Biochemist: We have a 93-residue minibinder and its target, a DUF2478 domain-containing protein from a Chloroflexota bacterium.

Target: MRIILLTAERGAGKTTACQRLIALARADGCTPGGIVAPARYDTAGSKVGIDVVDVASGERRSLAMVERDALRATVGQYRFDPAVEAWALHVLLTSLDQPLDIAIIDEIGPLELLQGKGYAPVLERLPHARCRSAVILVRTSLAETLVERLRPLSPVTVRLTLTNRDEVPPTLLQEVQARG

Starting binder: GRLRALLRSAFALIERVLEGPDPAYQVQALYFLDDFLEDIEEAEERGEEPDEEARRKRRILRELKRAVERGDAAELRRLLREVSRGSFRGFRR

How does the binder sit?

Structural biologist: Mostly on its second helix. There, Val27, Leu30 and Tyr31 meet the target patch around Pro110, while Gln28, Phe32 and Asp35 follow the target loop from Ala70 to Gln77. Acidic binder residues pair with target Arg10, Lys47, Arg68 and Arg139. All structures and outcomes here are computed, not measured.

Biochemist: Take Arg46Ile, in helix 2, where the arginine only grazes target Ala44, Gly45 and Ser46. Is this design predicted to bind worse?

Structural biologist: Yes, far worse, and it has no reliable pose. Such light contacts don't explain so large a loss. The start remains our working design.

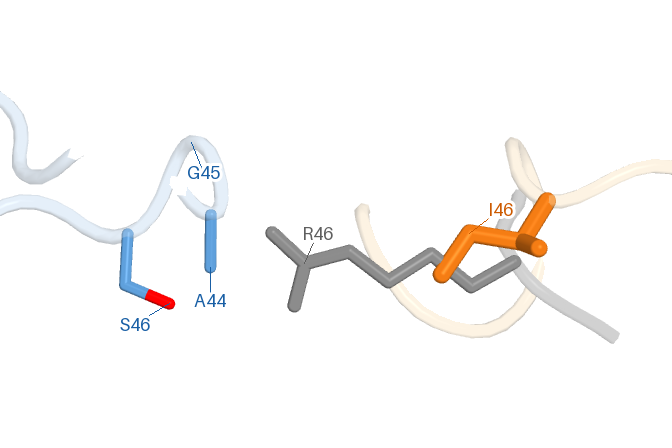
Arg46Ile laid onto the earlier pose, with the old side chain gray, the new one orange, and target Ala44, Gly45 and Ser46 blue. Only one of the repeated predictions is pictured each time, with dashes for its possible hydrogen bonds; the text counts only contacts that most of the models share.

Biochemist: Binder Tyr31 rests against target Val75, Pro110, Leu111 and Arg139 and hydrogen-bonds to the Leu111 backbone. How does Tyr31Glu compare with the working design?

Structural biologist: It is predicted to bind far more weakly and cannot be placed with confidence. A charged carboxylate is probably a poor substitute for a ring on this largely nonpolar patch.

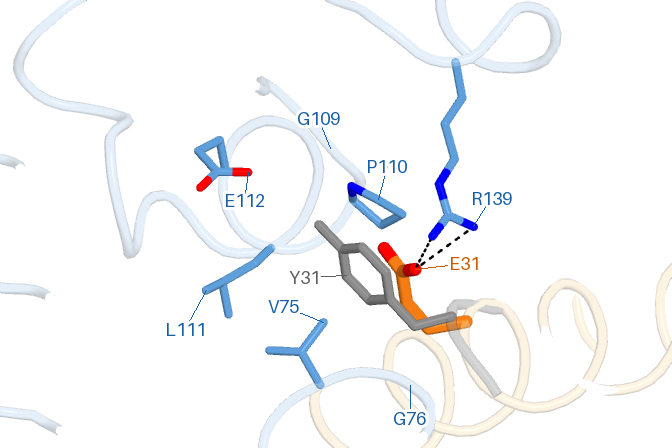
Tyr31Glu beside target Val75, Pro110, Leu111 and Arg139.

Biochemist: Arg2, in helix 1, lies near the like charge of target Arg68. What is the predicted consequence of Arg2Glu?

Structural biologist: Decline. It is large, and the pose becomes uncertain. Reversing the charge looks attractive, so that pairing doesn't account for the result.

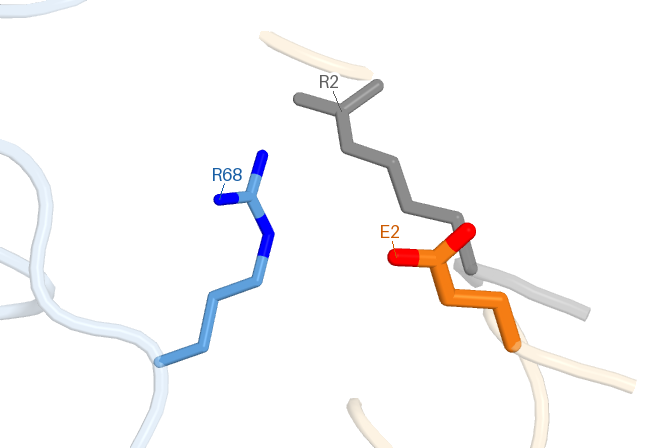
Arg2Glu with target Arg68.

Biochemist: Asp39, in helix 2, forms a salt bridge with target Arg68 and a hydrogen bond to Gln77. Up, down or flat: predicted binding after Asp39Val?

Structural biologist: Down, with no dependable pose. Valine's side chain can make neither polar interaction, which may explain the loss.

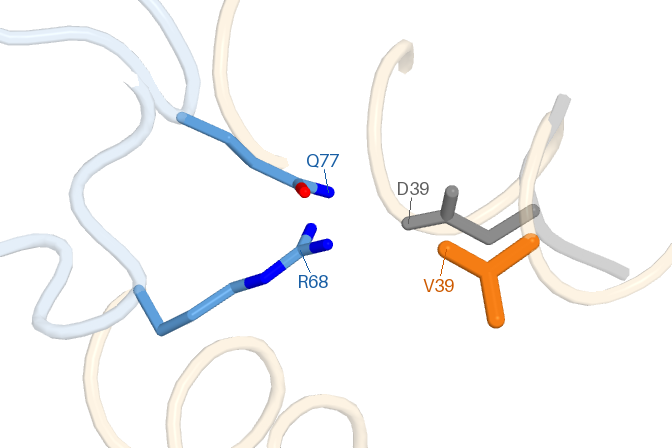
Asp39Val laid onto the earlier pose, with target Arg68 and Gln77.

Biochemist: Binder Gln28 hydrogen-bonds to the target backbone at Ala70 and Gly76 and lies against Val75 and Gly76. With Gln28Asn, would the modelled binder hold on more firmly?

Structural biologist: No, far less firmly, and its placement is unclear. Asparagine keeps the amide but is one carbon shorter, so it probably cannot reach that backbone.

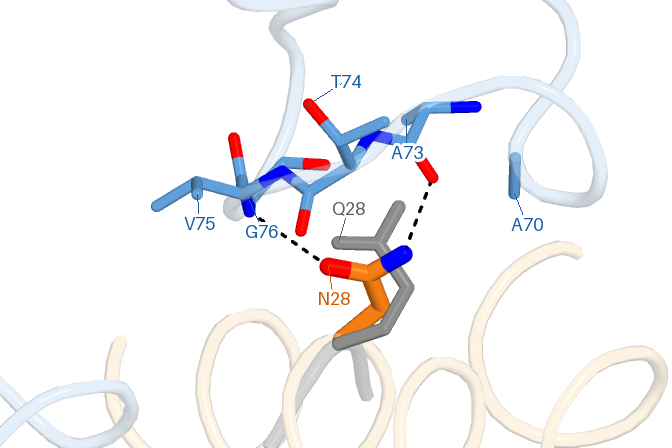
Gln28Asn beside target Ala70, Val75 and Gly76.

Biochemist: Now Leu30Ile with Glu38Asp, both in helix 2. The leucine touches target Pro110, and the glutamate pairs with target Lys47. Is binding expected to be worse?

Structural biologist: No, better, and this becomes the working design. Ile30 still touches Pro110, while Asp38 forms a salt bridge with target Arg10. The shorter acid may suit that partner, but neither mutation can be credited separately.

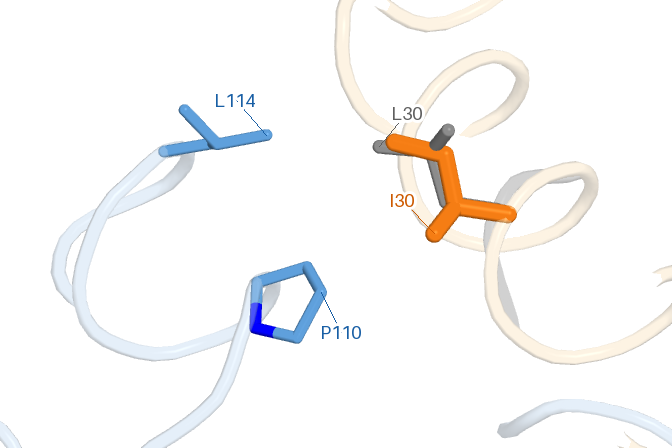
Leu30Ile with target Pro110 and Leu114.

Biochemist: Tyr31Asp replaces the ring lying on target Val75, Pro110, Leu111 and Arg139. How does it compare with the new working design?

Structural biologist: Predicted binding is far weaker, with no trustworthy pose. A short acid presumably can neither cover the patch nor reach the Leu111 backbone.

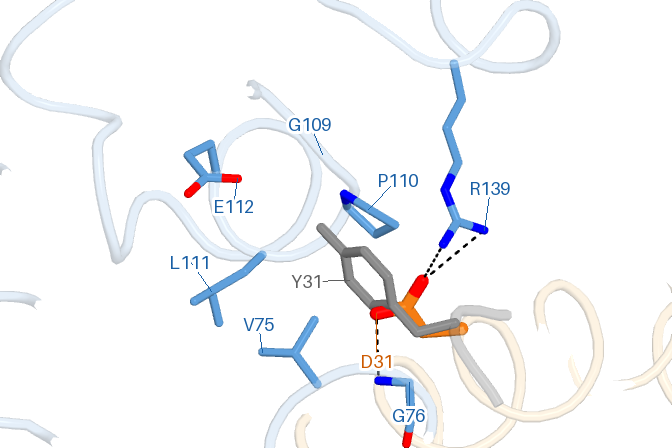
Tyr31Asp beside target Val75, Pro110, Leu111 and Arg139.

Biochemist: Glu41, in helix 2, now only brushes target Arg10. A verdict on the predicted effect of Glu41Ser?

Structural biologist: None. Serine brushes Arg10 too, suggesting that this acid contributes little here. The working design keeps Glu41.

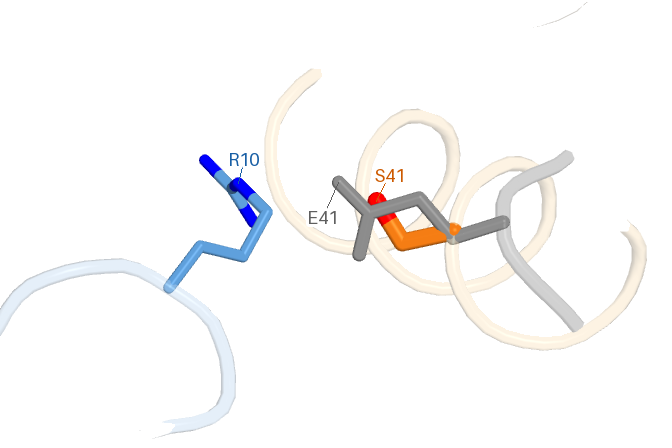
Glu41Ser with target Arg10.

Biochemist: Next is Arg2Glu with Gln28Leu. Arg2 is near target Arg68, and Gln28 bonds to the target backbone at Ala70 and Gly76. Is computed binding up, down or flat?

Structural biologist: Sharply down, without a settled pose. Leucine cannot make those hydrogen bonds, but Arg2Glu is already damaging alone, so leucine's share is unknown.

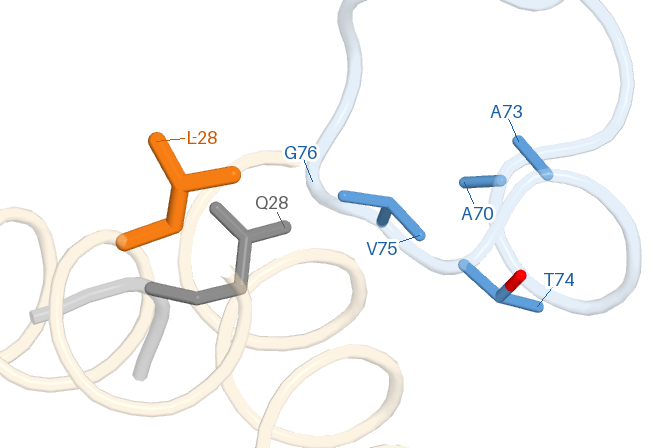
Gln28Leu beside target Ala70, Val75 and Gly76.

Biochemist: Suppose those same positions, by target Arg68 and the Ala70 to Gly76 stretch, take Arg2Leu and Gln28Met. Would the predicted hold be firmer?

Structural biologist: No, much less firm, and no clear pose emerges. Methionine has roughly glutamine's length without its amide, which may matter, though the two mutations cannot be disentangled.

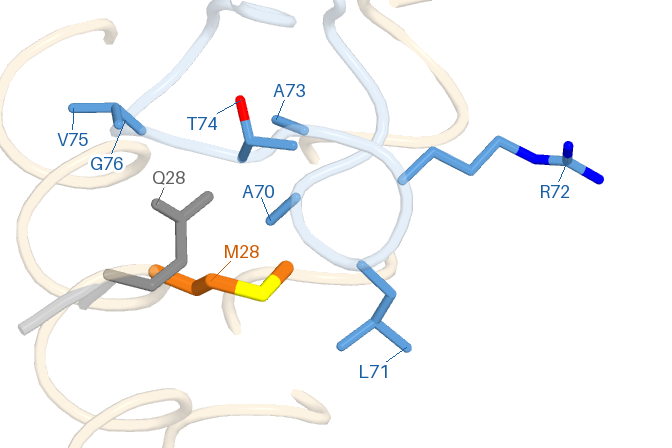
Gln28Met laid onto the earlier pose, with target Ala70 through Gly76.

Biochemist: Arg62, in helix 3, has no consistent contact with the target. Is Arg62Glu predicted to bind worse?

Structural biologist: No, better, and it joins the working design. Glu62 forms a salt bridge with target Arg10. Swapping a positive charge for a negative one likely suits that arginine, already a partner of binder Asp38.

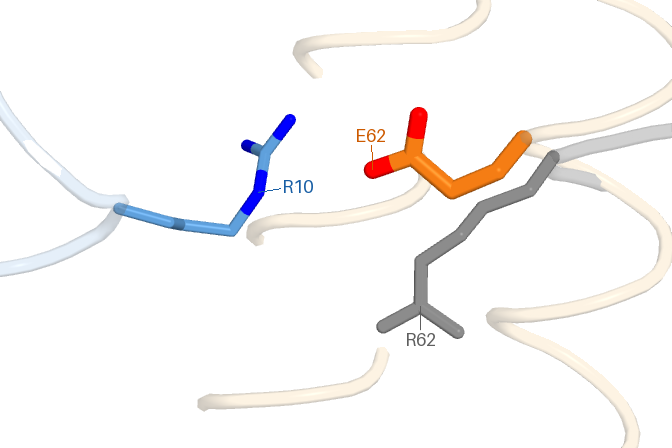
Arg62Glu with target Arg10.

Biochemist: On the same helix, Glu69 hydrogen-bonds to target Ser141. How does Glu69Arg compare with the working design?

Structural biologist: It is expected to bind far more weakly. Arg69 lies against target Leu114 instead. Binder Tyr31 gains contact with target Gly76, and Asp35 gains a hydrogen bond to target Gln77, but Asp35 leaves target Tyr78 and binder Asp39 loses its Gln77 bond. The new contacts apparently don't repay those lost.

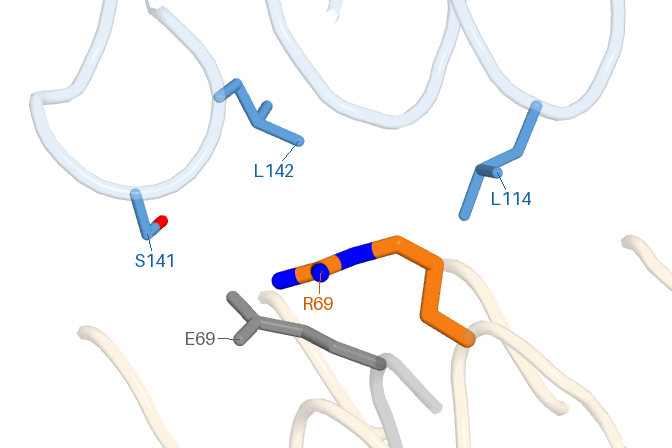
Glu69Arg with target Leu114, Ser141 and Leu142.

Biochemist: Binder Phe32 touches target Ala70, Gly76 and Gln77, while binder Asp35 bonds to the Gln77 backbone and touches Gln77 and Tyr78. A verdict on the predicted effect of Phe32Leu with Asp35Ser?

Structural biologist: Decline. Leu32 loses Ala70, and Ser35 hydrogen-bonds to Gln77 but loses Tyr78. Binder Asp39 gives up its Gln77 bond, and binder Lys65 comes near the like charge of target Arg139. Smaller side chains may cover the loop less well, though either mutation could be responsible.

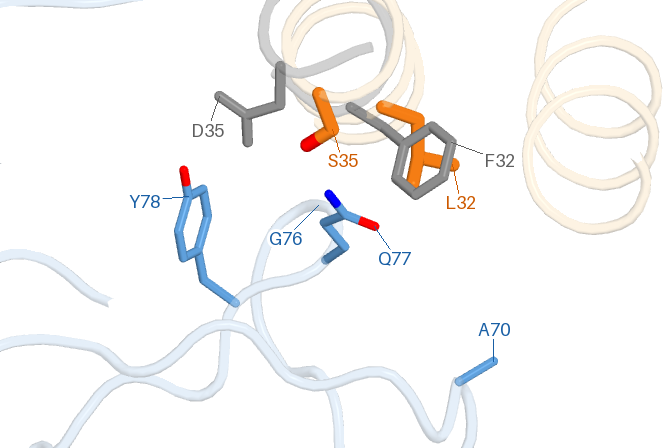
Phe32Leu and Asp35Ser with target Ala70, Gly76, Gln77 and Tyr78.

Biochemist: Leu13, in helix 1, skims target Ala70, and Leu37, in helix 2, leans on target Arg10. Up, down or flat in the predictions for Leu13Thr with Leu37Tyr?

Structural biologist: Far down, with no reliable placement. Threonine might destabilize helix 1, or tyrosine might crowd Arg10, but both are guesses.

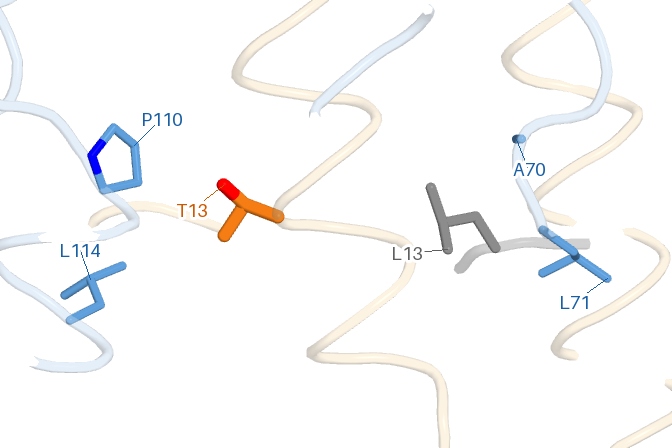
Leu13Thr laid onto the earlier pose, with target Ala70, Leu71, Pro110 and Leu114.

Biochemist: Tyr31Val puts a small nonpolar residue where the ring meets target Val75, Pro110, Leu111 and Arg139. Would the modelled binder hold on more firmly?

Structural biologist: No, far less firmly, and the pose is uncertain. Since valine fares badly just as the acids do, charge is probably not the whole problem. The site seems to need tyrosine's size, its hydrogen bond, or both.

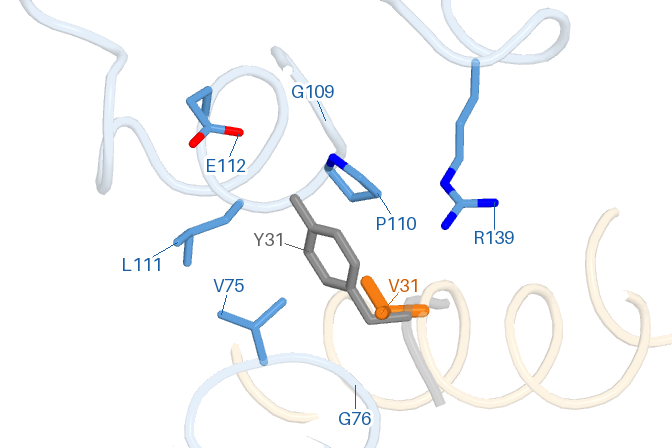
Tyr31Val beside target Val75, Pro110, Leu111 and Arg139.

Biochemist: Binder Asp38 has its salt bridge to target Arg10. Is Asp38Leu expected to bind worse?

Structural biologist: Yes, worse. Leu38 finds no lasting target contact. Binder Glu41 picks up a salt bridge to Arg10, but that apparently doesn't replace an acid at position 38.

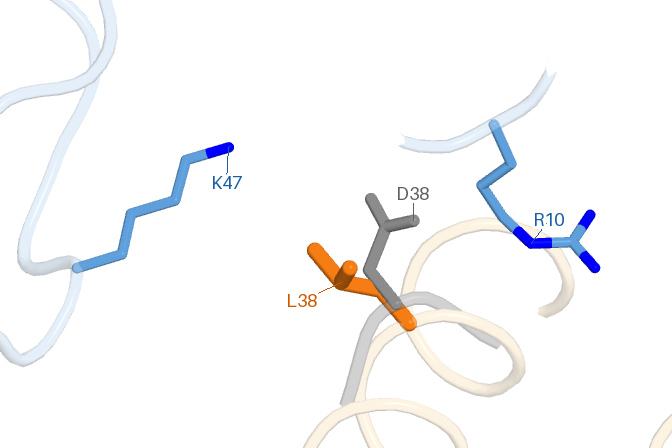
Asp38Leu with target Arg10 and Lys47.

Biochemist: Phe32Trp enlarges the ring against target Ala70, Gly76 and Gln77. How does it compare with the working design?

Structural biologist: Predicted binding is weaker. Trp32 keeps those contacts and adds a hydrogen bond to the Gly76 backbone. However, binder Gln28 loses its packing against Gly76, Asp35 its contact with target Tyr78, and Asp39 its bond to Gln77. The bulkier ring may unsettle its neighbours.

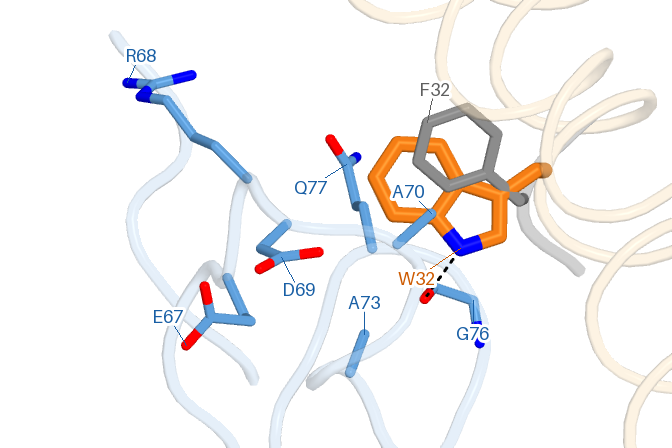
Phe32Trp with target Ala70, Ala73, Gly76 and Gln77.

Biochemist: Phe32Arg replaces that same ring, on target Ala70, Gly76 and Gln77, with a flexible, charged chain. The predicted consequence?

Structural biologist: Improvement. Arg32 hydrogen-bonds to the target backbone at Ala70, Ala73 and Gly76, and still touches Gly76. Binder Gln28 gains a bond to the Ala73 backbone, while binder Leu6 and Gln26 meet target Gln77 and Leu114, respectively. Arginine probably reaches the loop's carbonyls without tryptophan's rigid bulk. The mutation is kept.

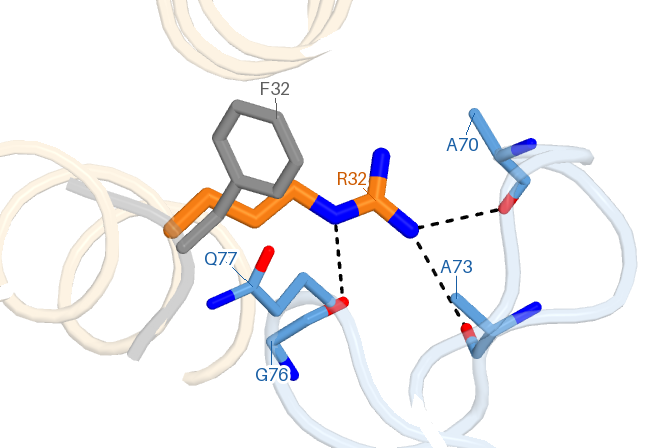
Phe32Arg with target Ala70, Ala73, Gly76 and Gln77.

Biochemist: Which design comes out best overall?

Structural biologist: The one carrying Leu30Ile, Phe32Arg, Glu38Asp and Arg62Glu. It is predicted to bind far better than the start, with a confidently modelled interface.

Final binder: GRLRALLRSAFALIERVLEGPDPAYQVQAIYRLDDFLDDIEEAEERGEEPDEEARRKRRILEELKRAVERGDAAELRRLLREVSRGSFRGFRR

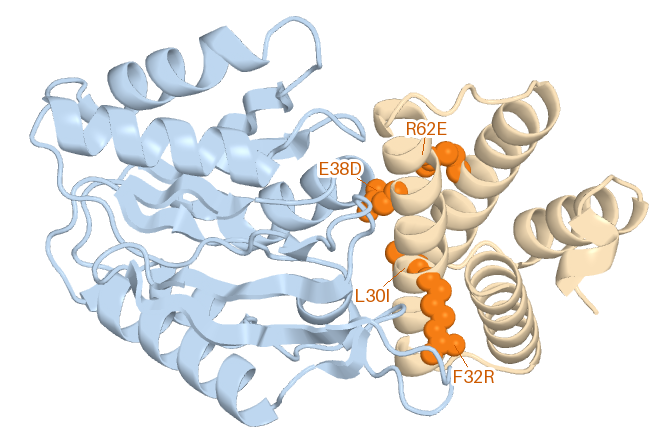
The final complex, with the target pale blue, the binder pale orange, and side chains that differ from the start as orange spheres.

Biochemist: So what does this target want from a binder?

Structural biologist: The predictions favor an interface carried by helix 2. On the target's nonpolar patch around Pro110, they favor binder Tyr31, accompanied by Val27 and Ile30. Along the target loop from Ala70 to Gln77, they favor long hydrogen-bond donors, Gln28 and Arg32, with Asp35 and Asp39 engaging Gln77. Near target Arg10, they favor acids at binder positions 38 and 62, whereas position 41 tolerates serine. Helix 3 also contributes Glu69, facing target Ser141.

They argue against small or acidic residues at 31, shortening Gln28, tryptophan at 32, nonpolar replacements at 38 or 39, and reversing the charge at 69. They also favor keeping binder Arg2 and Arg46, even though the starting contacts give little sign of why those matter.